The target was an antibiotic biosynthesis monooxygenase from a Steroidobacteraceae bacterium. Its site was a largely helical surface on which leucine and aromatic side chains lay among polar and acidic ones.

Target sequence: MYRIVWEYDVRPEQITQFEQVYSSEGLWAQFFRNSADYIGTELFRATGETRRYITLDRWRSRAAYEAFRKTFAADYAHLDEWCERLVEHERTLGVTDDGKD

Starting binder, a 125-residue nanobody: EVQLLESGGGLVQPGGSLRLSCAASGRTYSGGGMGWFRQAPGKGREFVATIVWITGNTYYGDSVKGRFTISRDNSKNTAYLQMNSLRAEDTAVYYCAAADEPGLEFIPESDFDYWGQGTQVTVSS

This is the structural model for those sequences.
């Protein structure tokens, strides 16, 4: 299983929309479901924080994730660009790969 | 700046088929989806079909359900409307439309940002 962890500082006025967009049934999760190898996304709010969030994206393999990024590169970039209105900052915290499906 | 160009219209006999195409020009990417609408002389504009970009979900007007199929080729920035089993009442100008704002649900007519000039479809014996 390949896991990607993202961190976001969310614009205060955009928290409700951010939660909808980044939820397990939101725009990103639905977009990733164009791949049969996408497993799911979980959205977490940092304890004691009102605007800091973490997502955990789960894929069957690194190869599957990289294939999706290549096939849907333009679509990914467009959604990512639109989502800039929701956040002040975003960064990848890291990836984990346990080598199991 | 962004233009939608419809093609594929024309004259066809009842029971025939046509495939409409809508090519977007310019840099704008339609992140919400694409749709087709039609207007017969003396009538209001009627919803025909919509495809939501993110989910691939399709929606059809009752009068065309089962006969028309909407599709989209994102690599070509093009939408298609396959029209089968055509009837005289399908005679209209067909308009392509595109929406910028991403979403998961049906895209109402008012949410479309770009409109083509239309292509005539005439179904006649």
């Amino acid at each position: 299983m390949y896991r990607i962890v993202w961190e976001y500082d969310v614009r205060p006025e955009q928290i409700t929309q951010f939660e909808q967009v980044y939820s397990s049934e939101g725009l990103w999760a639905q977009f990733f479901r164009n791949s049969a190898d996408y497993i799911g996304t979980e959205l977490f709010r940092a304890t004691g924080e009102t605007r800091r969030y973490i997502t955990l994206d789960r894929w069957r393999s690194r190869a599957a994730y990289e294939a999706f990024r290549k096939t849907f590169a333009a679509d990914y970039a467009h959604l990512d660009e639109w989502c800039e209105r929701l956040v002040e900052h975003e960064r990848t915290l890291g990836v984990t790969d346990d080598g199991k499906d | 700046e962004v233009q939608l160009l419809e093609s594929g219209g024309g004259l066809v006999q009842p029971g025939g088929s046509l495939r409409l195409s809508c090519a977007a020009s310019g840099r704008t990417y339609s992140g919400g989806g694409m749709g087709w609408f039609r207007q017969a002389p003396g009538k209001g504009r009627e919803f025909v079909a919509t495809i939501v970009w993110i989910t691939g979900n399709t929606y059809y007007g009752d009068s065309v359900k089962g006969r028309f199929t909407i599709s989209r080729d994102n690599s070509k920035n093009t939408a298609y409307l396959q029209m089968n089993s055509l009837r005289a009442e399908d005679t209209a100008v067909y308009y392509c439309a595109a929406a910028d704002e991403p979403g998961l649900e049906f895209i109402p007519e008012s949410d479309f940002d770009y409109w083509g000039q239309g292509t005539q479809v005439t179904v006649s014996s």

Residues are numbered sequentially along each chain, without an antibody scheme. All structures and effects on binding described here were computed, and none was measured.

In the starting model, binder Ile54 in CDR2 lay against target Leu27, Gln30 and Phe31, while CDR3 covered target Leu27, Gln30, Leu79 and Trp82. Binder Tyr29 in CDR1 met target His78, and framework Asn74 hydrogen-bonded to target Asp75. This design was the first running best.

## Round 1: G31S + I54L

Binder Gly31 in CDR1 had no persistent target contact, whereas Ile54 touched target Leu27, Gln30 and Phe31 and made a backbone hydrogen bond to Asn34. The variant greatly underperformed the running best in silico. It could not be placed reliably on the target, so no contacts explained why such modest mutations cost so much.

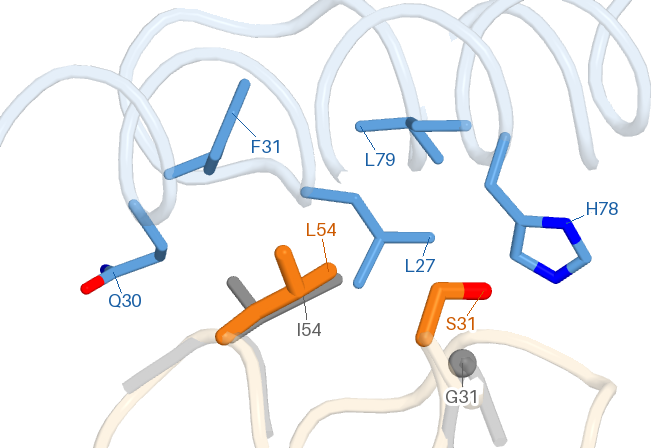
I54L + G31S near target Leu27, Phe31 and His78, with old side chains in gray, new ones in orange and target residues in blue. Here and below, any dashes link polar atoms that lie close in one sampled model; the description keeps to bonds found in a majority of the models.

## Round 2: Y29R + L104F

Binder Tyr29 had rested against target His78, and Leu104 in CDR3 against target Leu27 and Gln30. In silico, the pair underperformed by a wide margin. No dependable complex emerged. A rigid phenyl ring may have fitted poorly in the leucine's place, but neither mutation was tested alone.

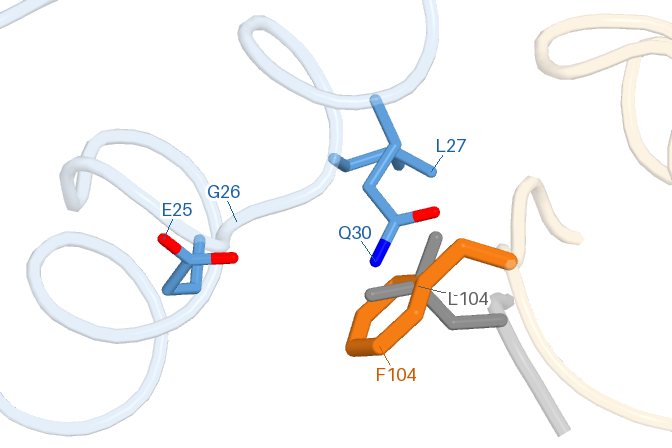
L104F beside target Glu25, Gly26, Leu27 and Gln30.

## Round 3: I54K + L104Y

Binder Ile54 and Leu104 had both contacted target Leu27 and Gln30, with Ile54 also reaching Phe31 and Asn34. Their replacement underperformed in silico, and the binder's placement became uncertain. Burying a lysine charge against nonpolar residues was one plausible cost, and accommodating the larger tyrosine another.

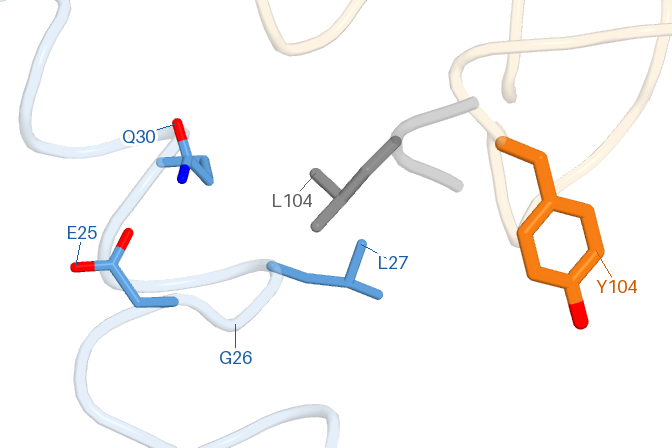
L104Y superimposed on the earlier design's pose, near target Leu27 and Gln30.

## Round 4: T55M + E101Y + P102S

Binder Thr55 in CDR2 had grazed target Gln30; in CDR3, Glu101 had leaned on target Trp82, and Pro102 on Leu79 and Trp82. The triple mutant underperformed heavily in silico and had no well-defined binding mode. Serine may have given up both the nonpolar surface and the backbone restraint of proline, although its effect was not isolated.

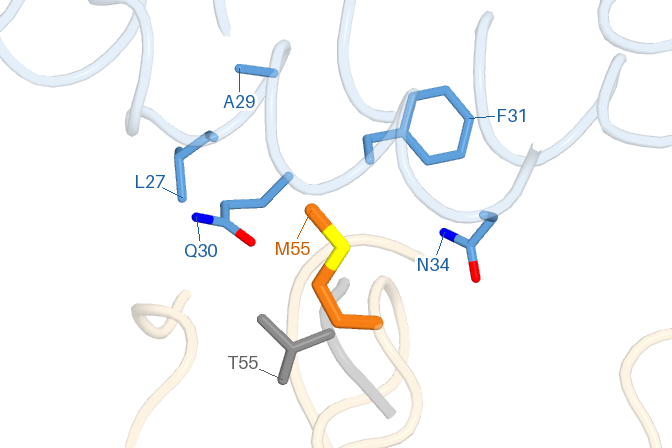
T55M overlaid on the earlier design's pose, with target Gln30, Phe31 and Asn34.

## Round 5: E101M + P102K

These mutations replaced binder Glu101 and Pro102, which together had covered target Trp82, with the proline also meeting Leu79. The result was a large underperformance in silico, without a trustworthy pose. A flexible, charged lysine seemed a poor match for this hydrophobic patch, though the methionine could also have contributed.

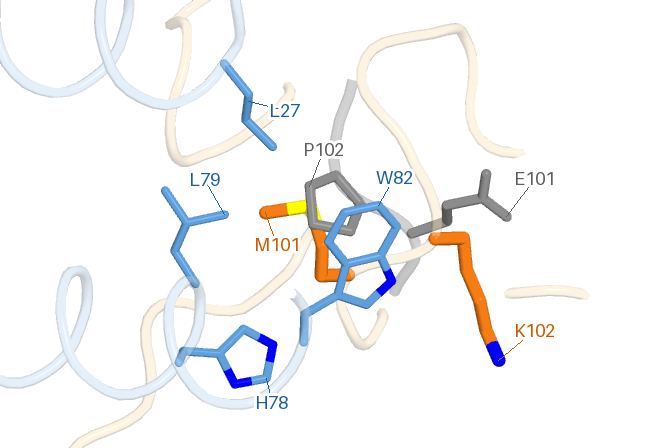
E101M + P102K near target Leu79 and Trp82.

## Round 6: T55P + P102L + L104F

Binder Thr55 had lightly touched target Gln30, Pro102 had contacted Leu79 and Trp82, and Leu104 had met Leu27 and Gln30. This combination strongly underperformed in silico. Its position on the target was unresolved. Adding a proline to one loop and removing one from another could have reshaped both, outweighing any benefit of extra hydrophobic surface.

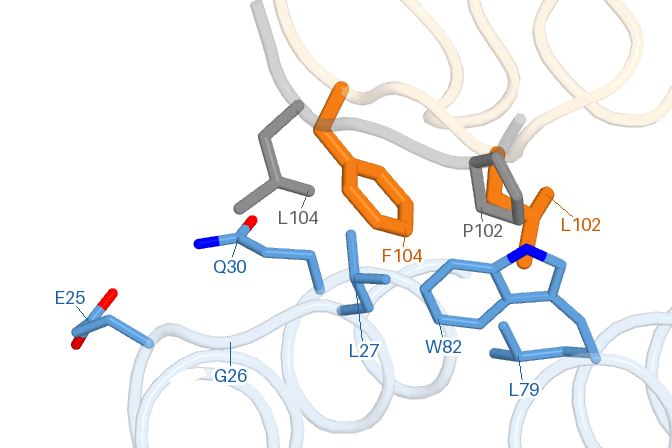
P102L + L104F placed on the earlier design's pose, beside target Leu27, Gln30, Leu79 and Trp82.

## Round 7: Y29F + L104Q

Binder Tyr29, next to target His78, lost its hydroxyl, and Leu104, next to target Leu27 and Gln30, became a polar amide. The design underperformed the running best substantially in silico. No reliable interface was predicted, possibly because glutamine covered target Leu27 less well than leucine had.

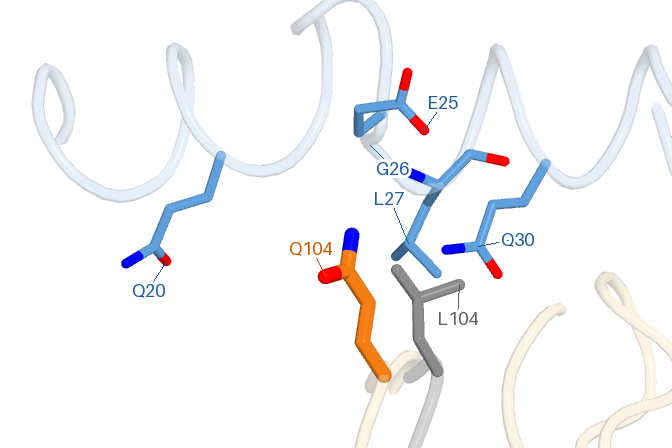
L104Q with target Gln20, Glu25, Leu27 and Gln30.

## Round 8: Y29L + G103R

The ring of binder Tyr29 had lain against target His78, while Gly103 in CDR3 had only brushed target Leu27. With both changed, the binder underperformed severely in silico and found no settled orientation. Glycine permits backbone angles that other residues disfavor, so arginine might have distorted the loop between binder Pro102 and Leu104.

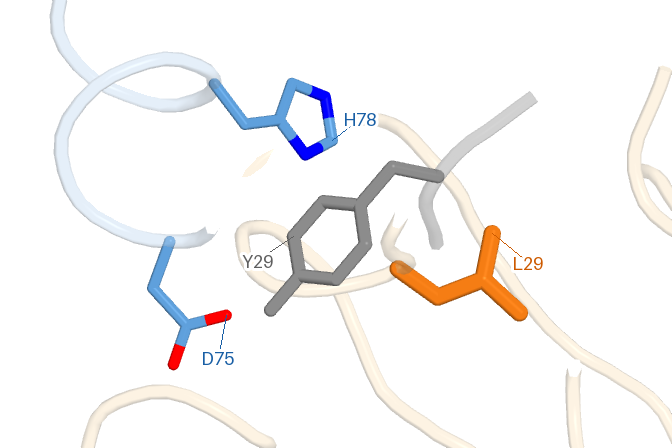
Y29L beside target Asp75 and His78.

## Round 9: Y29A + L104E

Alanine replaced binder Tyr29 at target His78, and glutamate replaced Leu104 at target Leu27 and Gln30. In silico, this variant underperformed greatly. The modelled complex was too uncertain to interpret, but lost cover of His78 and a negative charge near target Leu27 and Glu25 were both possible liabilities.

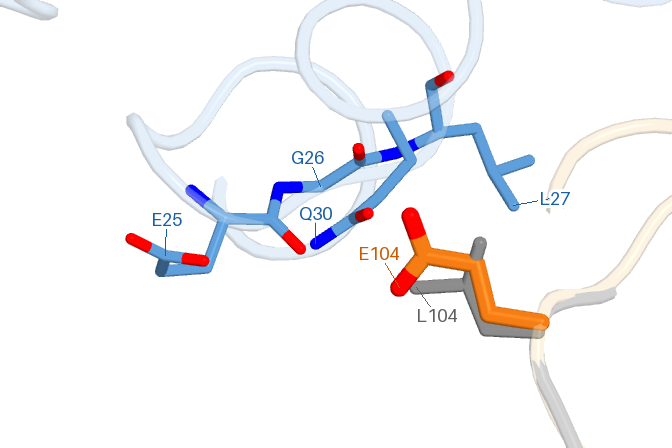
L104E superimposed on the earlier design's pose, near target Glu25, Leu27 and Gln30.

## Round 10: W53K + E101F + P102I

Binder Trp53 in CDR2 had made marginal contact with target Asp75, Glu101 had met Trp82, and Pro102 had met Leu79 and Trp82. The three mutations underperformed by a large margin in silico, leaving no credible pose. Offering a positive charge to the aspartate and hydrophobic groups to the tryptophan was not enough, perhaps because CDR3 no longer held its shape.

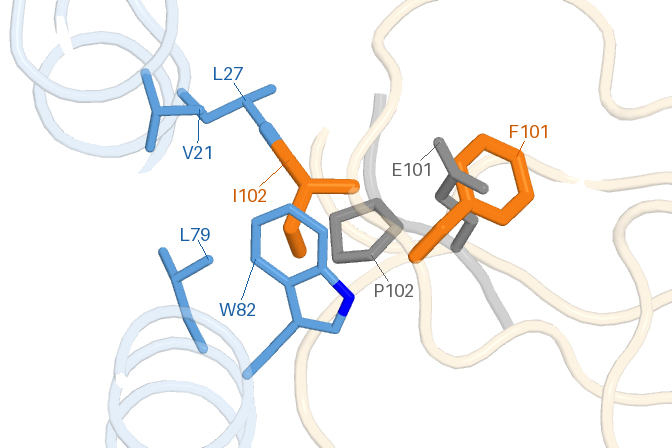
E101F + P102I near target Leu27, Leu79 and Trp82.

## Round 11: S30I + D100E

Neither binder Ser30 in CDR1 nor Asp100 in CDR3 had contacted the target consistently. The variant outperformed the running best in silico, and both mutations were carried forward. Ile30 and Glu100 also lacked stable target partners, so contacts did not explain the gain. An indirect effect on loop conformation was possible.

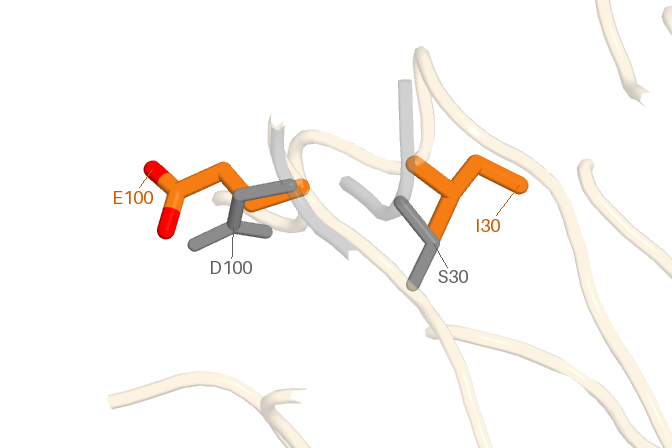
S30I + D100E, with no target residue near enough to be drawn.

## Round 12: Y29R + I54L + F106I

In the new running best, binder Tyr29 lay against target His78, and Ile54 against Gln30 and Phe31, with its backbone bonded to Asn34. Binder Phe106 in CDR3 had no lasting target contact. Together the mutations outperformed that design in silico, and all three were retained.

Binder Arg29 kept the His78 contact and added a salt bridge to target Glu81. Leu54 preserved the backbone bond and touched target Leu27, Phe31, Asp75 and Leu79, while binder Pro102 gained contact with His78. The charge pair and the leucine's reach across the site were plausible sources of the gain, but could not be separated. Y29R and I54L had each appeared in an underperforming variant, suggesting that the accompanying sequence mattered.

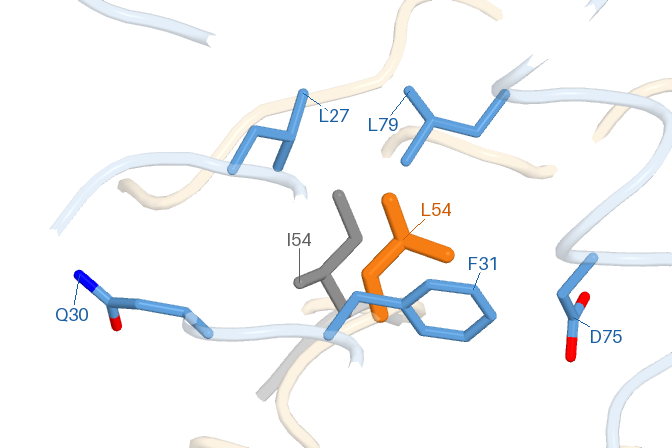
I54L among target Leu27, Gln30, Phe31, Asp75 and Leu79.

## Round 13: E101Y + G103M

Binder Glu101 now formed a hydrogen bond to target Trp82, and Gly103 skimmed Leu27. Mutating both produced a design that underperformed sharply in silico and could not be positioned with confidence. Loss of the hydrogen bond, or crowding where glycine had needed little room, might have been responsible.

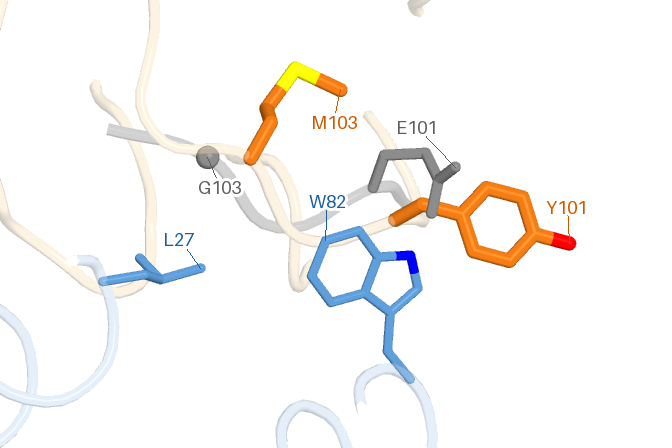
E101Y + G103M beside target Leu27 and Trp82.

## Round 14: P102L + G103A

Binder Pro102 had sat against target His78, Leu79 and Trp82, with Gly103 just reaching Leu27. The variant underperformed the running best greatly in silico. Leu102 kept the proline's partners, but Ala103 made no persistent contact, and binder Leu104 lost target Gln30. The proline and glycine therefore seemed to set a loop shape that also positioned their neighbor.

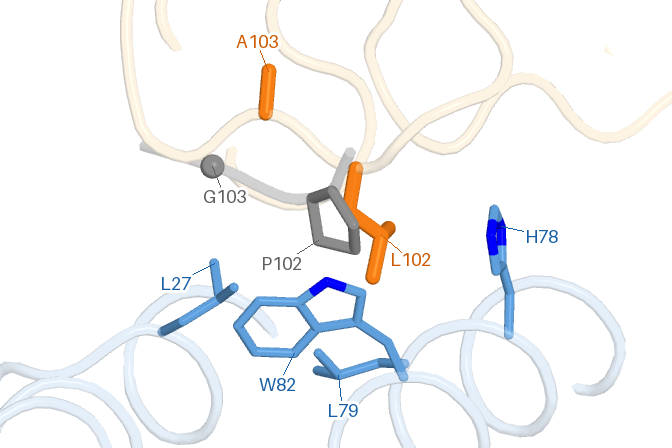
P102L + G103A with target Leu27, His78, Leu79 and Trp82.

## Round 15: L54I + T55Q + G103I

Binder Leu54, which had contacted target Leu27, Phe31, Asp75 and Leu79 and bonded to Asn34, reverted to isoleucine. Binder Thr55 had grazed target Gln30 and Asn34, and Gly103 had grazed Leu27. A large underperformance in silico followed, with no dependable binding mode. The reversion may have shortened the reach of position 54, and a branched residue at 103 may have strained CDR3.

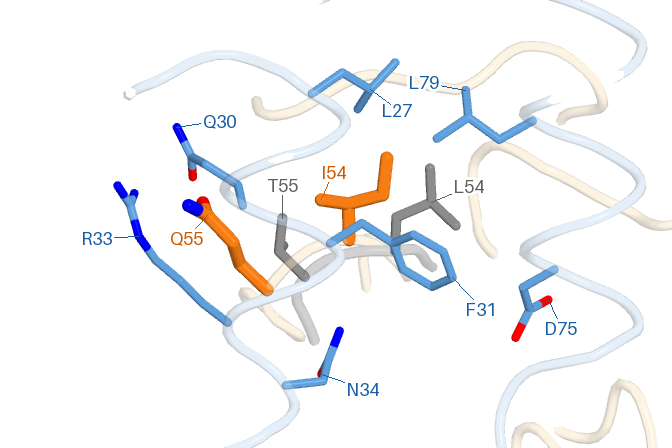
L54I + T55Q overlaid on the earlier design's pose, near target Leu27, Gln30, Phe31 and Asn34.

## Round 16: W53I + E100D

Binder Trp53 had hydrogen-bonded to target Asp75, and Glu100, here returned to aspartate, had lightly touched His78. The pair underperformed in silico. Ile53 only brushed Asp75, while Asp100 kept the faint His78 contact.

Binder Arg72 in the framework gained a salt bridge to Asp75 but lost its hydrogen bond to target Asn34. Asp75 also lost its contact with binder Leu54 and its hydrogen bond with Asn74. The new charge pair apparently did not compensate for the disrupted network.

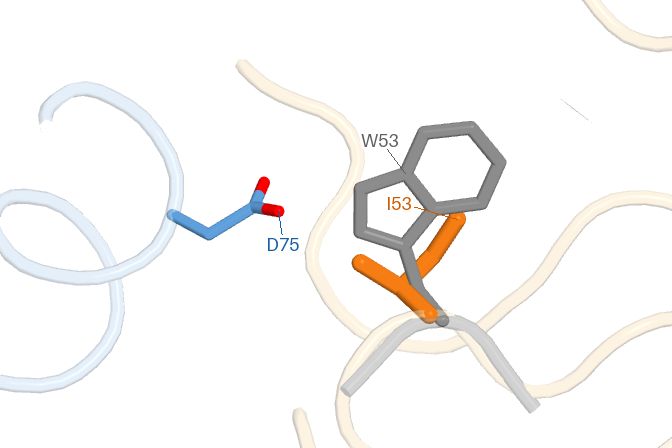
W53I beside target Asp75.

## Round 17: G31S + I107P

Binder Gly31 had made slight contact with target His78, and Ile107 in CDR3 had no regular target partner. In silico, this design outperformed the running best and replaced it. Ser31 still only grazed His78, Pro107 made no stable contact, and binder Pro102 lost its contact with His78. These changes did not account for the gain, although either mutation could have helped by restricting loop motion.

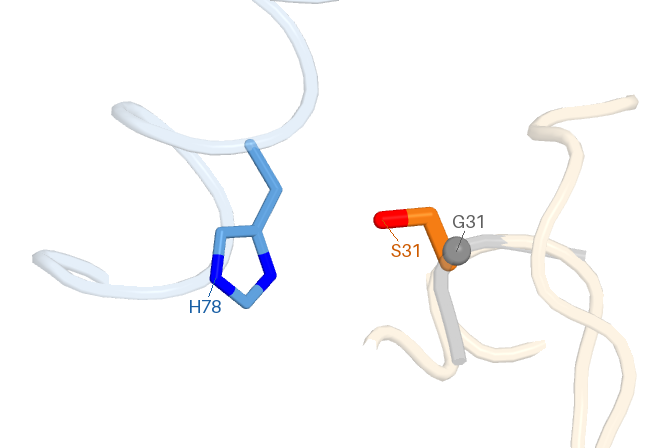
G31S next to target His78.

## Round 18: L54F + P102Y

Binder Leu54 had nestled among target Leu27, Phe31, Asp75 and Leu79, with its backbone bonded to Asn34, and Pro102 had touched Leu27, Leu79 and Trp82. The aromatic replacements underperformed by a wide margin in silico. No reliable complex was obtained, possibly because the rings were too large for these central positions.

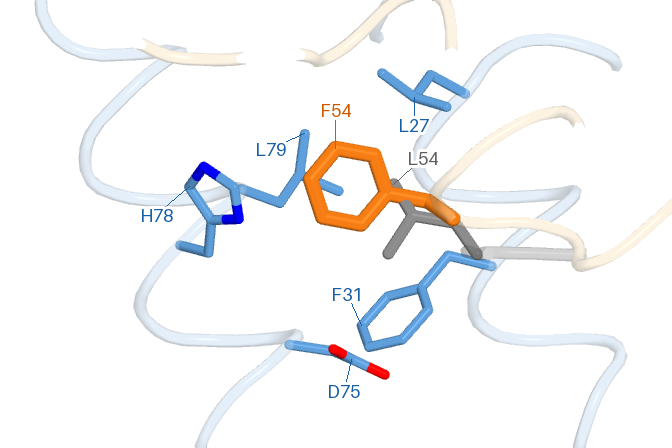
L54F among target Leu27, Phe31, Asp75, His78 and Leu79.

## Final design and site preferences

The best design overall came from round 17 and carried Y29R + S30I + G31S + I54L + D100E + F106I + I107P. It greatly outperformed the starting nanobody in silico, and its interface was predicted with confidence.

Final sequence: EVQLLESGGGLVQPGGSLRLSCAASGRTRISGGMGWFRQAPGKGREFVATIVWLTGNTYYGDSVKGRFTISRDNSKNTAYLQMNSLRAEDTAVYYCAAAEEPGLEIPPESDFDYWGQGTQVTVSS

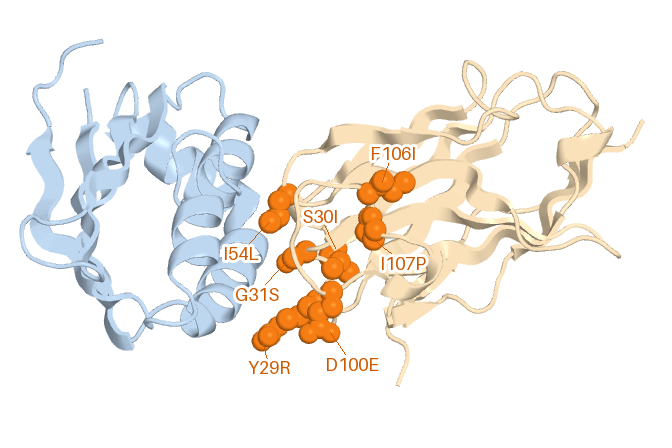
The whole final complex, with the target in pale blue, the binder in pale orange and side chains that differ from the start as orange spheres.

The predictions favored compact nonpolar side chains over the target's hydrophobic center. Binder Leu54 spanned target Leu27, Phe31, Asp75 and Leu79 while its backbone bonded to Asn34. Binder Pro102 covered Leu27, Leu79 and Trp82, and Leu104 covered Leu27 and, with binder Thr55, Gln30.

Around this center, the favored design supplied polar partners. Binder Arg29 lay against target His78 and paired with Glu81, Trp53 and Asn74 hydrogen-bonded to target Asp75, and Arg72 bonded to target Asn34. Binder Asn74 also touched target Phe72. Loop positions with little or no contact were worth varying too, although G31S appeared in both a losing and a winning combination.

Every variant that altered binder Trp53, Thr55 or any residue from Glu101 to Leu104 underperformed, as did those with lysine or phenylalanine at position 54. Because mutations always came in groups, individual penalties remained uncertain. Overall, the predictions favored keeping that CDR3 segment intact, combining leucine at 54 with arginine at 29, preserving the hydrogen bonds to target Asp75, and avoiding added charge or aromatic bulk at binder positions 54, 102 and 104.